# Substitutions in a minibinder against a Campylobacter phosphopantetheine-binding protein

The starting design was a 78-residue minibinder, modelled with its first helix lying across a phosphopantetheine-binding protein from Campylobacter.

Target sequence: DFMVNMSDIKTIFSNIGRNDIDENVDDLFEKKIMDSIAIMDLVGAIEDFYGIEIDFDYLEYDNFKNLFTIQNMIESILSNE

Starting binder sequence: EEELSEEEREEKFMNEVKADVFIKRLLKRLQAKGISLDNLDALVKLAIEEAEYHGLPMVSEEFIRQAIKDVKEVMAKQ

Along that helix, the binder's Phe13, Met14, Val17 and Val21 met a largely hydrophobic target surface that included Phe29, Ile39, Met40, Phe56 and Leu59. The binder's Lys18, Lys24 and Arg25 paired with acidic target residues.

All structures and effects came from comparing computed models, and none was measured. Each mutant was made from the best design so far, called the parent, and its substitutions were kept only if predicted binding improved.

## 1. Binder positions 20 and 25

The first mutant carried tyrosine in place of Asp20, which touched the target's Met40, and leucine in place of Arg25, which formed salt bridges with the target's Glu47 and Glu53 and a hydrogen bond to its Ile54 backbone. The complex was predicted to hold about as tightly as the parent's. Tyr20 covered the target's Ser36, Ile37 and Met40, and Leu25 met its Phe56, so new packing may have offset the lost polar bonds.

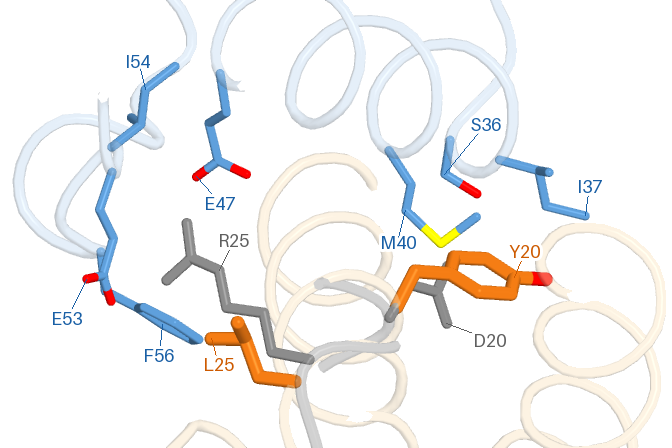
Tyrosine for Asp20 and leucine for Arg25 near the target's Met40, Glu47 and Phe56, with old side chains gray, new ones orange and target residues blue. Only one of the repeated predictions is pictured each time, with dashes for its possible hydrogen bonds; some don't hold up in repeat predictions, and the text doesn't count them.

## 2. Binder positions 10 and 17

Valine replaced Glu10, which lay against the target's Tyr61, and leucine replaced Val17, which touched its Ser36 and Ile39. The mutant showed essentially unchanged predicted binding. Val10 kept the same partner, while Leu17 met the target's Ile39 and Met40, apparently an even exchange between branched hydrophobic residues.

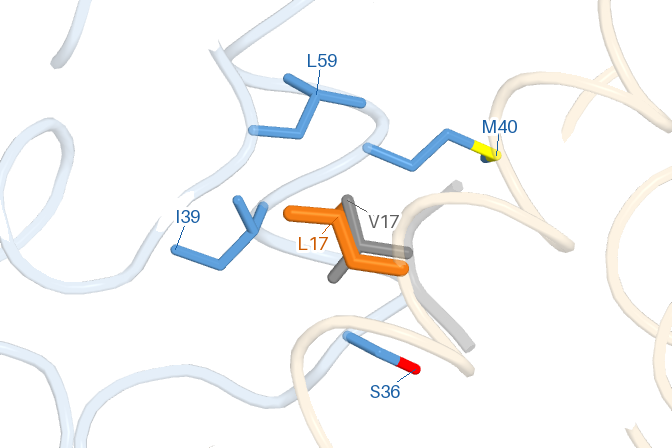
Leucine for Val17 beside the target's Ser36, Ile39 and Met40.

## 3. Binder positions 16 and 21

Arginine replaced Glu16, which grazed the target's Ser36, and phenylalanine replaced Val21, which sat among its Met40, Val43, Phe56 and Leu59. Together they sharply decreased predicted affinity. Arg16 rested on the target's Ser36, and Phe21 left its Met40 for Glu47. A nonpolar ring beside a carboxylate may have been costly, as may the charge reversal at position 16.

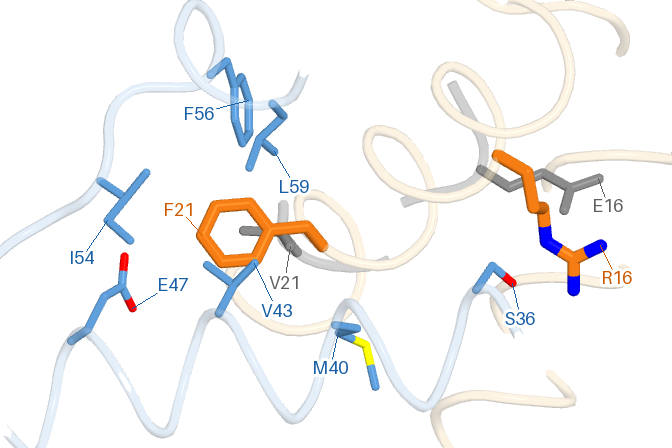
Phenylalanine for Val21 and arginine for Glu16, with the target's Ser36, Met40 and Glu47.

## 4. Binder positions 13 and 25

Asparagine stood in place of Phe13, which contacted the target's Phe29, Asp35, Ser36, Ile39 and Tyr61, and methionine in place of the salt-bridging Arg25. The complex was predicted to be far weaker, and no reliable arrangement emerged. Since position 25 had already accepted leucine, losing the hydrophobic ring at 13 seemed the likelier cause.

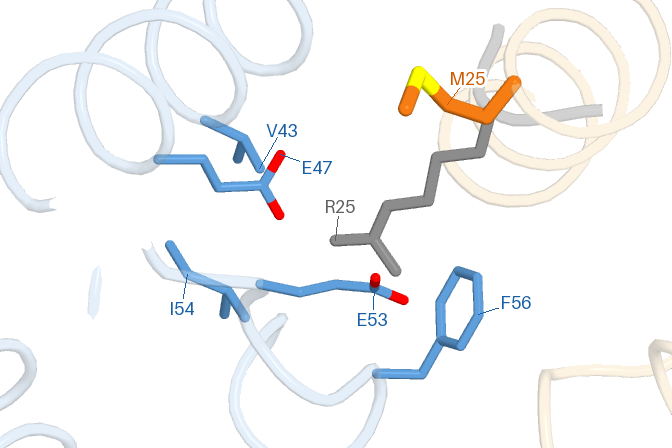
Methionine for Arg25, laid onto the parent's pose near the target's Glu47 and Glu53.

## 5. Binder positions 16 and 18

Leucine replaced the peripheral Glu16, and glutamate replaced Lys18, which lay on the target's Phe56 and Leu59 and paired with its Glu60. Predicted binding was much poorer, and the binder's placement was uncertain. Repulsion between Glu18 and the target's Glu60 was plausible, although position 16 could also have contributed.

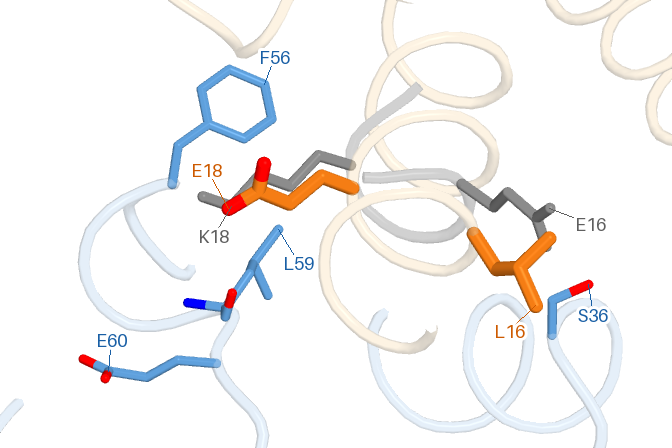
Glutamate for Lys18 and leucine for Glu16, with the target's Ser36 and Glu60.

## 6. Binder positions 18 and 25

Phenylalanine replaced Lys18 and lysine replaced Arg25, both originally partners of target glutamates. The substitutions decreased predicted affinity, and the binder shifted. Phe18 reached the target's Phe29, Tyr61 and Phe64, while Lys25 still paired with its Glu47 but not Glu53. The binder's Phe13 left the target's Asp35, Ser36 and Ile39, suggesting that the new aromatic packing came at the expense of the original fit.

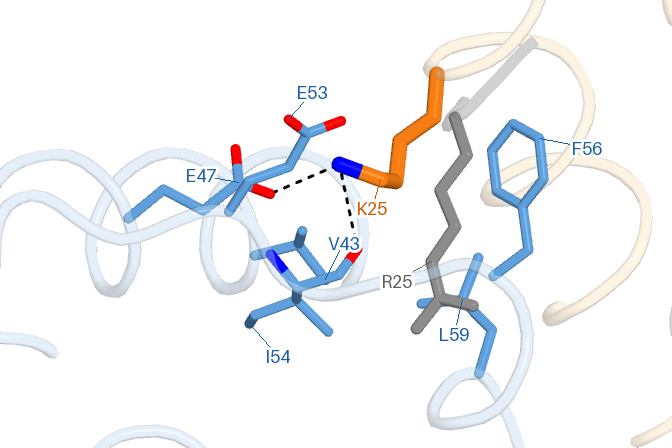
Lysine for Arg25 near the target's Glu47 and Glu53, with the parent laid onto the new pose.

## 7. Binder positions 10 and 13

This mutant had leucine in place of Glu10, beside the target's Tyr61, and histidine in place of the broadly packed Phe13. The modelled complex held far less tightly. Leu10 added the target's Phe29, but His13 retained only that residue, and the binder's Val21 lost the target's Met40. The more polar ring probably suited this hydrophobic patch poorly.

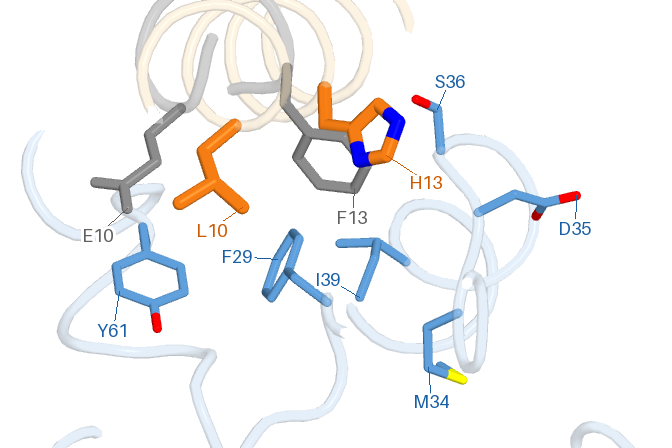
Histidine for Phe13 and leucine for Glu10, with the target's Phe29, Ile39 and Tyr61.

## 8. Binder positions 20 and 21

Tyrosines replaced Asp20 and Val21, both in contact with the target's Met40. Predicted binding was about the same. Tyr20 packed as in the first mutant, and Tyr21 hydrogen-bonded to the target's Glu47, which lost its salt bridge to the binder's Arg25. A ring could evidently fit at position 21, perhaps helped by a hydroxyl that the third mutant's phenylalanine lacked.

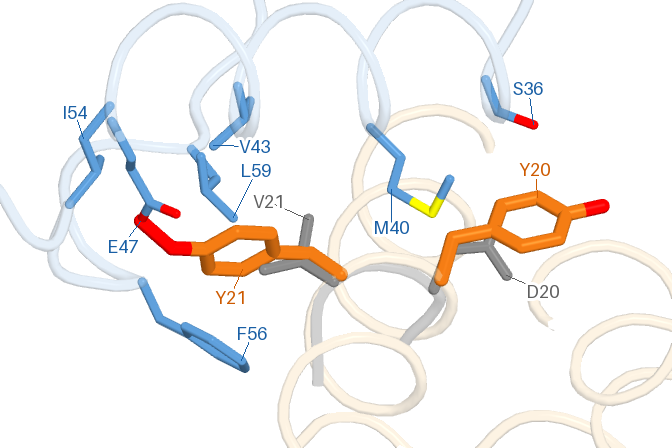
Tyrosines for Val21 and Asp20, with the target's Met40, Val43 and Glu47.

## 9. Binder positions 16 and 17

Histidine replaced Glu16, at the edge of the target's Ser36, and methionine replaced Val17, on its Ser36 and Ile39. Predicted affinity fell. His16 remained marginal, whereas Met17 stretched to the target's Leu59 and Glu60, and the binder's Lys18 lost its salt bridge. The longer side chain may have crowded that lysine, though every substitution of Glu16 had also accompanied a decline.

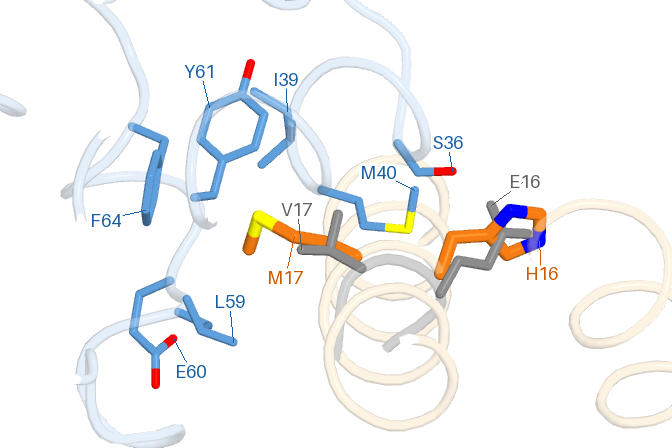
Methionine for Val17 and histidine for Glu16, with the target's Ile39, Leu59 and Glu60.

## 10. Binder positions 10 and 13

Aspartate replaced Glu10, on the target's Tyr61, and tryptophan replaced Phe13, between its Phe29 and Ile39. The complex was predicted to be about as tight as the parent's. Asp10 kept its partner, and Trp13 lay against the target's Phe29, Met34 and Asp35. A large hydrophobic ring apparently sufficed despite the altered contacts.

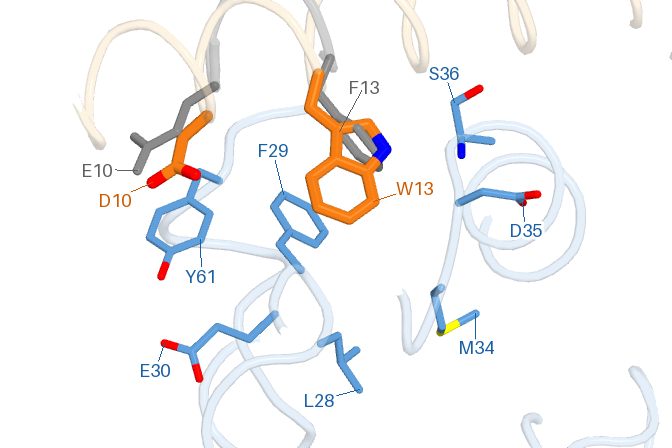
Tryptophan for Phe13 and aspartate for Glu10, with the target's Phe29, Met34 and Tyr61.

## 11. Binder positions 22 and 53

Alanine stood in place of Phe22, which touched the target's Phe56, and lysine in place of Tyr53, which had no stable target contact. The mutant showed better predicted binding and became the parent. Ala22 still touched the target's Phe56, and Lys53 made no lasting contact. Elsewhere, the binder's Asp20 gained the target's Ser36 and Ile37 backbone, and its Val74 reached the target's Met40. Removing bulk may have let the binder settle differently, but neither substitution was tested alone.

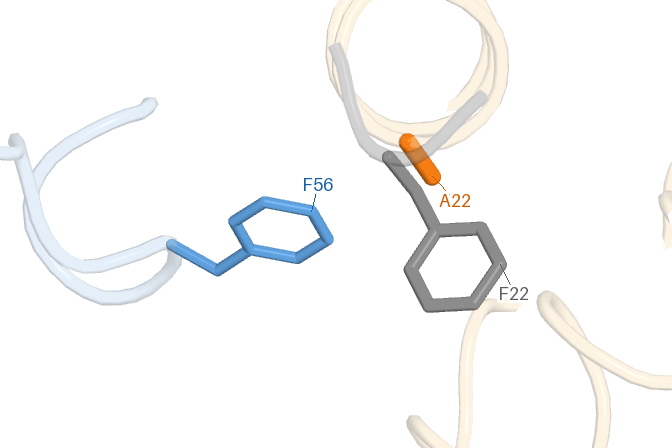
Alanine for Phe22 beside the target's Phe56.

## 12. Binder positions 13 and 18

Aspartate replaced Phe13, on the target's Phe29 and Ile39, and phenylalanine replaced Lys18, the partner of its Glu60. Predicted affinity dropped steeply, and no dependable pose was found. The mutant probably suffered both from placing a charge on a hydrophobic patch and from losing a salt bridge.

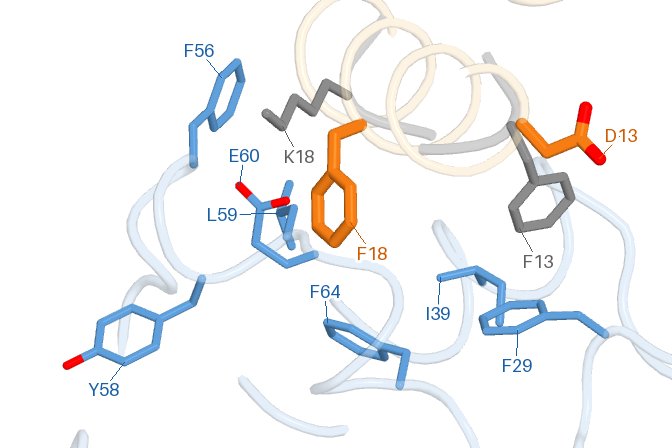
Phenylalanine for Lys18 and aspartate for Phe13, laid onto the parent's pose by the target's Phe29 and Glu60.

## 13. Binder positions 17 and 78

Glutamine replaced Val17, on the target's Ser36 and Ile39, and tyrosine replaced Gln78, which only brushed its Asp41. The complex was predicted to be much weaker. Tyr78 stayed marginal, Gln17 kept only the target's Ile39, and the binder's Phe13 and Asp20 both lost the target's Ser36. A polar amide amid hydrophobic packing was the likelier culprit.

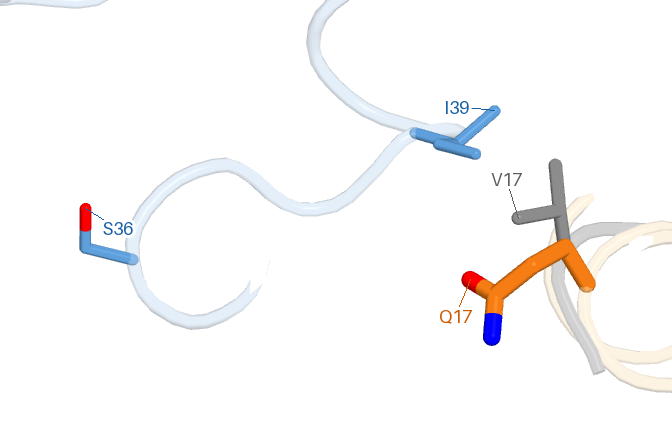
Glutamine for Val17 beside the target's Ser36 and Ile39.

## 14. Binder positions 20 and 51

Alanine replaced Asp20, which touched the target's Met40 and now hydrogen-bonded to its Ser36 and Ile37 backbone, and glutamine replaced Ala51, which lacked a steady partner. Predicted binding improved, and this mutant became the parent. Ala20 touched only the target's Met40, and Gln51 remained uninvolved. The contacts did not explain the gain, although alanine favors helices and avoids the cost of burying a charge.

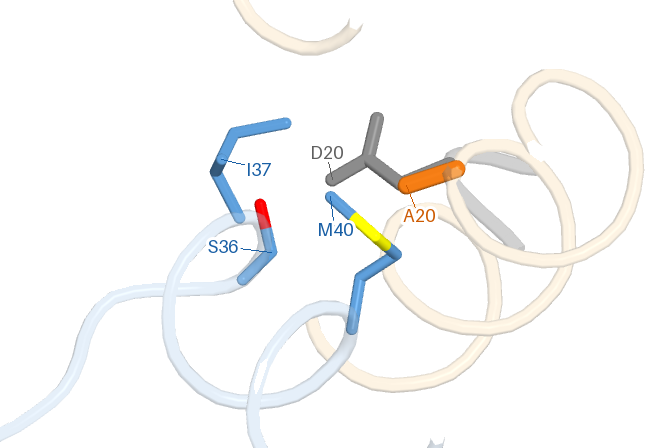
Alanine for Asp20, with the target's Ser36, Ile37 and Met40.

## 15. Binder positions 13 and 58

Leucine stood in place of Phe13, on the target's Phe29, Asp35, Ser36 and Ile39, and proline in place of Met58, a loop residue without regular target contact. Predicted affinity hardly changed. Pro58 found no partner and Leu13 kept only the target's Phe29. His13 had done likewise in a much weaker predicted complex, suggesting that hydrophobicity mattered more than reach.

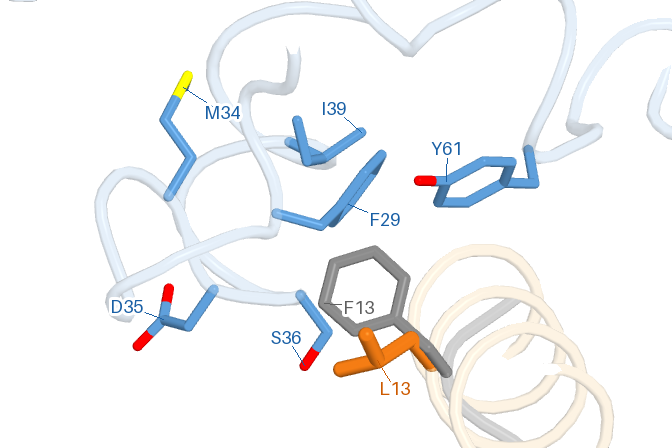
Leucine for Phe13 near the target's Phe29 and Ile39.

## 16. Binder positions 3 and 68

Asparagine replaced Glu3 and valine replaced Ile68, neither of which consistently touched the target. The modelled complex held about as tightly as the parent's. Both new residues also stayed clear of the interface, which probably explained the indifference.

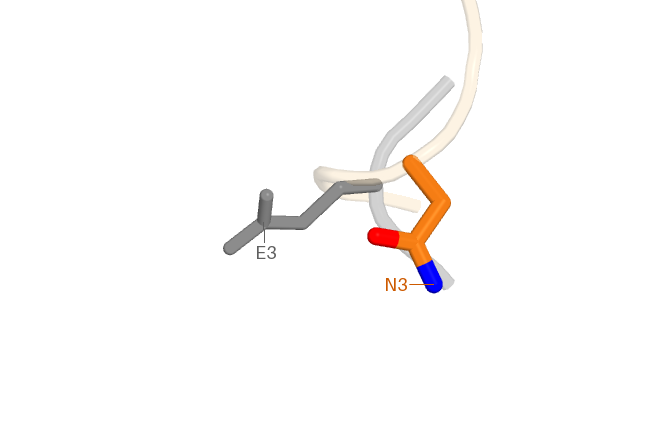
Asparagine for Glu3, with no target residue close enough to show.

## 17. Binder positions 13 and 54

Leucines replaced Phe13, on the patch around the target's Phe29, and His54, on its Phe56. The mutant showed little change in predicted binding. Leu13 this time met the target's Phe29, Ser36 and Tyr61, and Leu54 kept its Phe56. Both sites seemed to accept aliphatic packing instead of a ring.

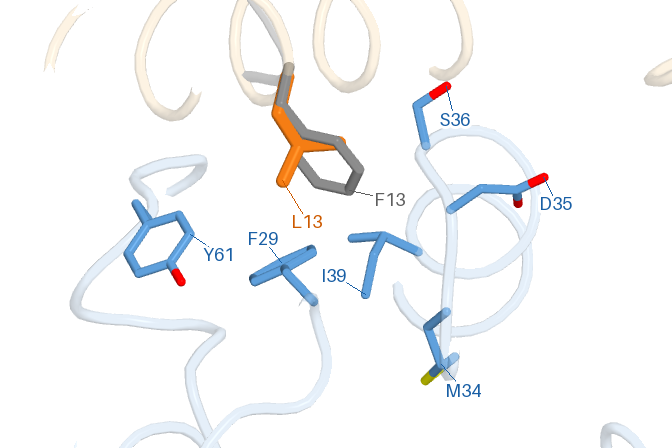
Leucine for Phe13, with the target's Phe29, Ser36 and Tyr61.

## 18. Binder positions 49 and 54

Lysine replaced Glu49, which had no persistent target contact, and leucine again replaced His54, beside the target's Phe56. Predicted affinity remained about level. Leu54 preserved the contact, and Lys49 gained none, so the charge reversal was probably too remote to matter.

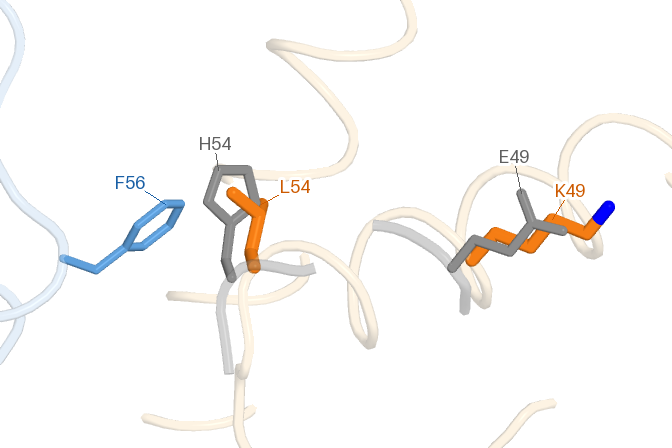
Leucine for His54 and lysine for Glu49, with the target's Phe56.

## 19. Binder positions 24 and 54

Arginine replaced Lys24, on the target's Met40, and tyrosine replaced His54, on its Phe56. The complex was predicted to be about as tight as the parent's. Both contacts persisted, and Arg24 added a salt bridge to the target's Asp48. That pair brought no evident benefit, perhaps because water competes well for charges at an interface's edge.

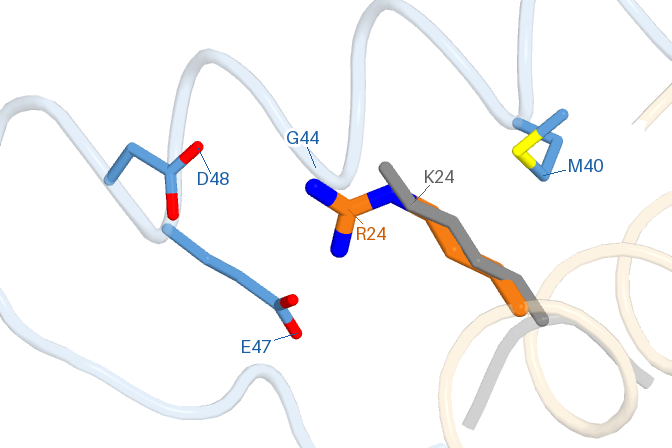
Arginine for Lys24, with the target's Met40 and Asp48.

## The final design and the target's preferences

The best design was the fourteenth mutant, with alanine in place of both Asp20 and Phe22, glutamine in place of Ala51 and lysine in place of Tyr53.

Final binder sequence: EEELSEEEREEKFMNEVKAAVAIKRLLKRLQAKGISLDNLDALVKLAIEEQEKHGLPMVSEEFIRQAIKDVKEVMAKQ

Its predicted binding far exceeded that of the starting design, and its interface was modelled with confidence. The binder's third helix now contributed, with Asp70, Val71 and Val74 against the target's Ile37, Met40 and Asp41, respectively.

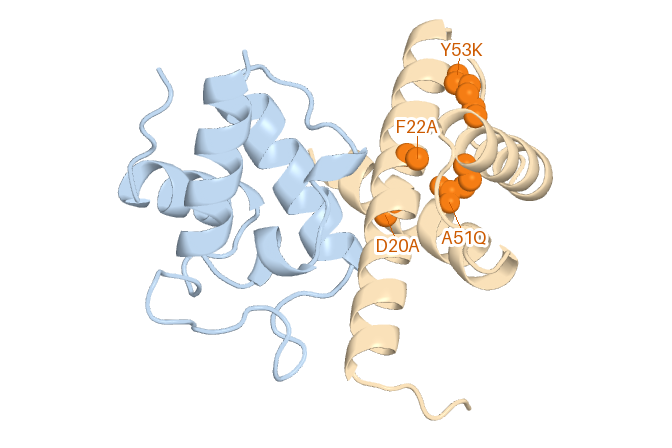
The final complex, with the target pale blue, the binder pale orange and side chains differing from the start as orange spheres.

Although substitutions were always paired, the predictions favored a recognizable surface. Binder position 13 needed a hydrophobic residue against the target's Phe29, whether phenylalanine, tryptophan or leucine, and position 17 suited valine or leucine against its Ile39. Met14 and Val21 completed the binder's hydrophobic face, though position 21 also accepted tyrosine. Lys18 was best left paired with the target's Glu60. Alanines at binder positions 20 and 22 accompanied the gains, while positions 10, 24, 25 and 54 tolerated some variation.

The predictions disfavored polar or charged residues at binder positions 13 and 17 and, less certainly, methionine at 17, phenylalanine at 21 and replacement of Glu16 or Lys18. Overall, they favored a helix with a closely fitting hydrophobic face, bordered by basic residues directed at the target's carboxylates.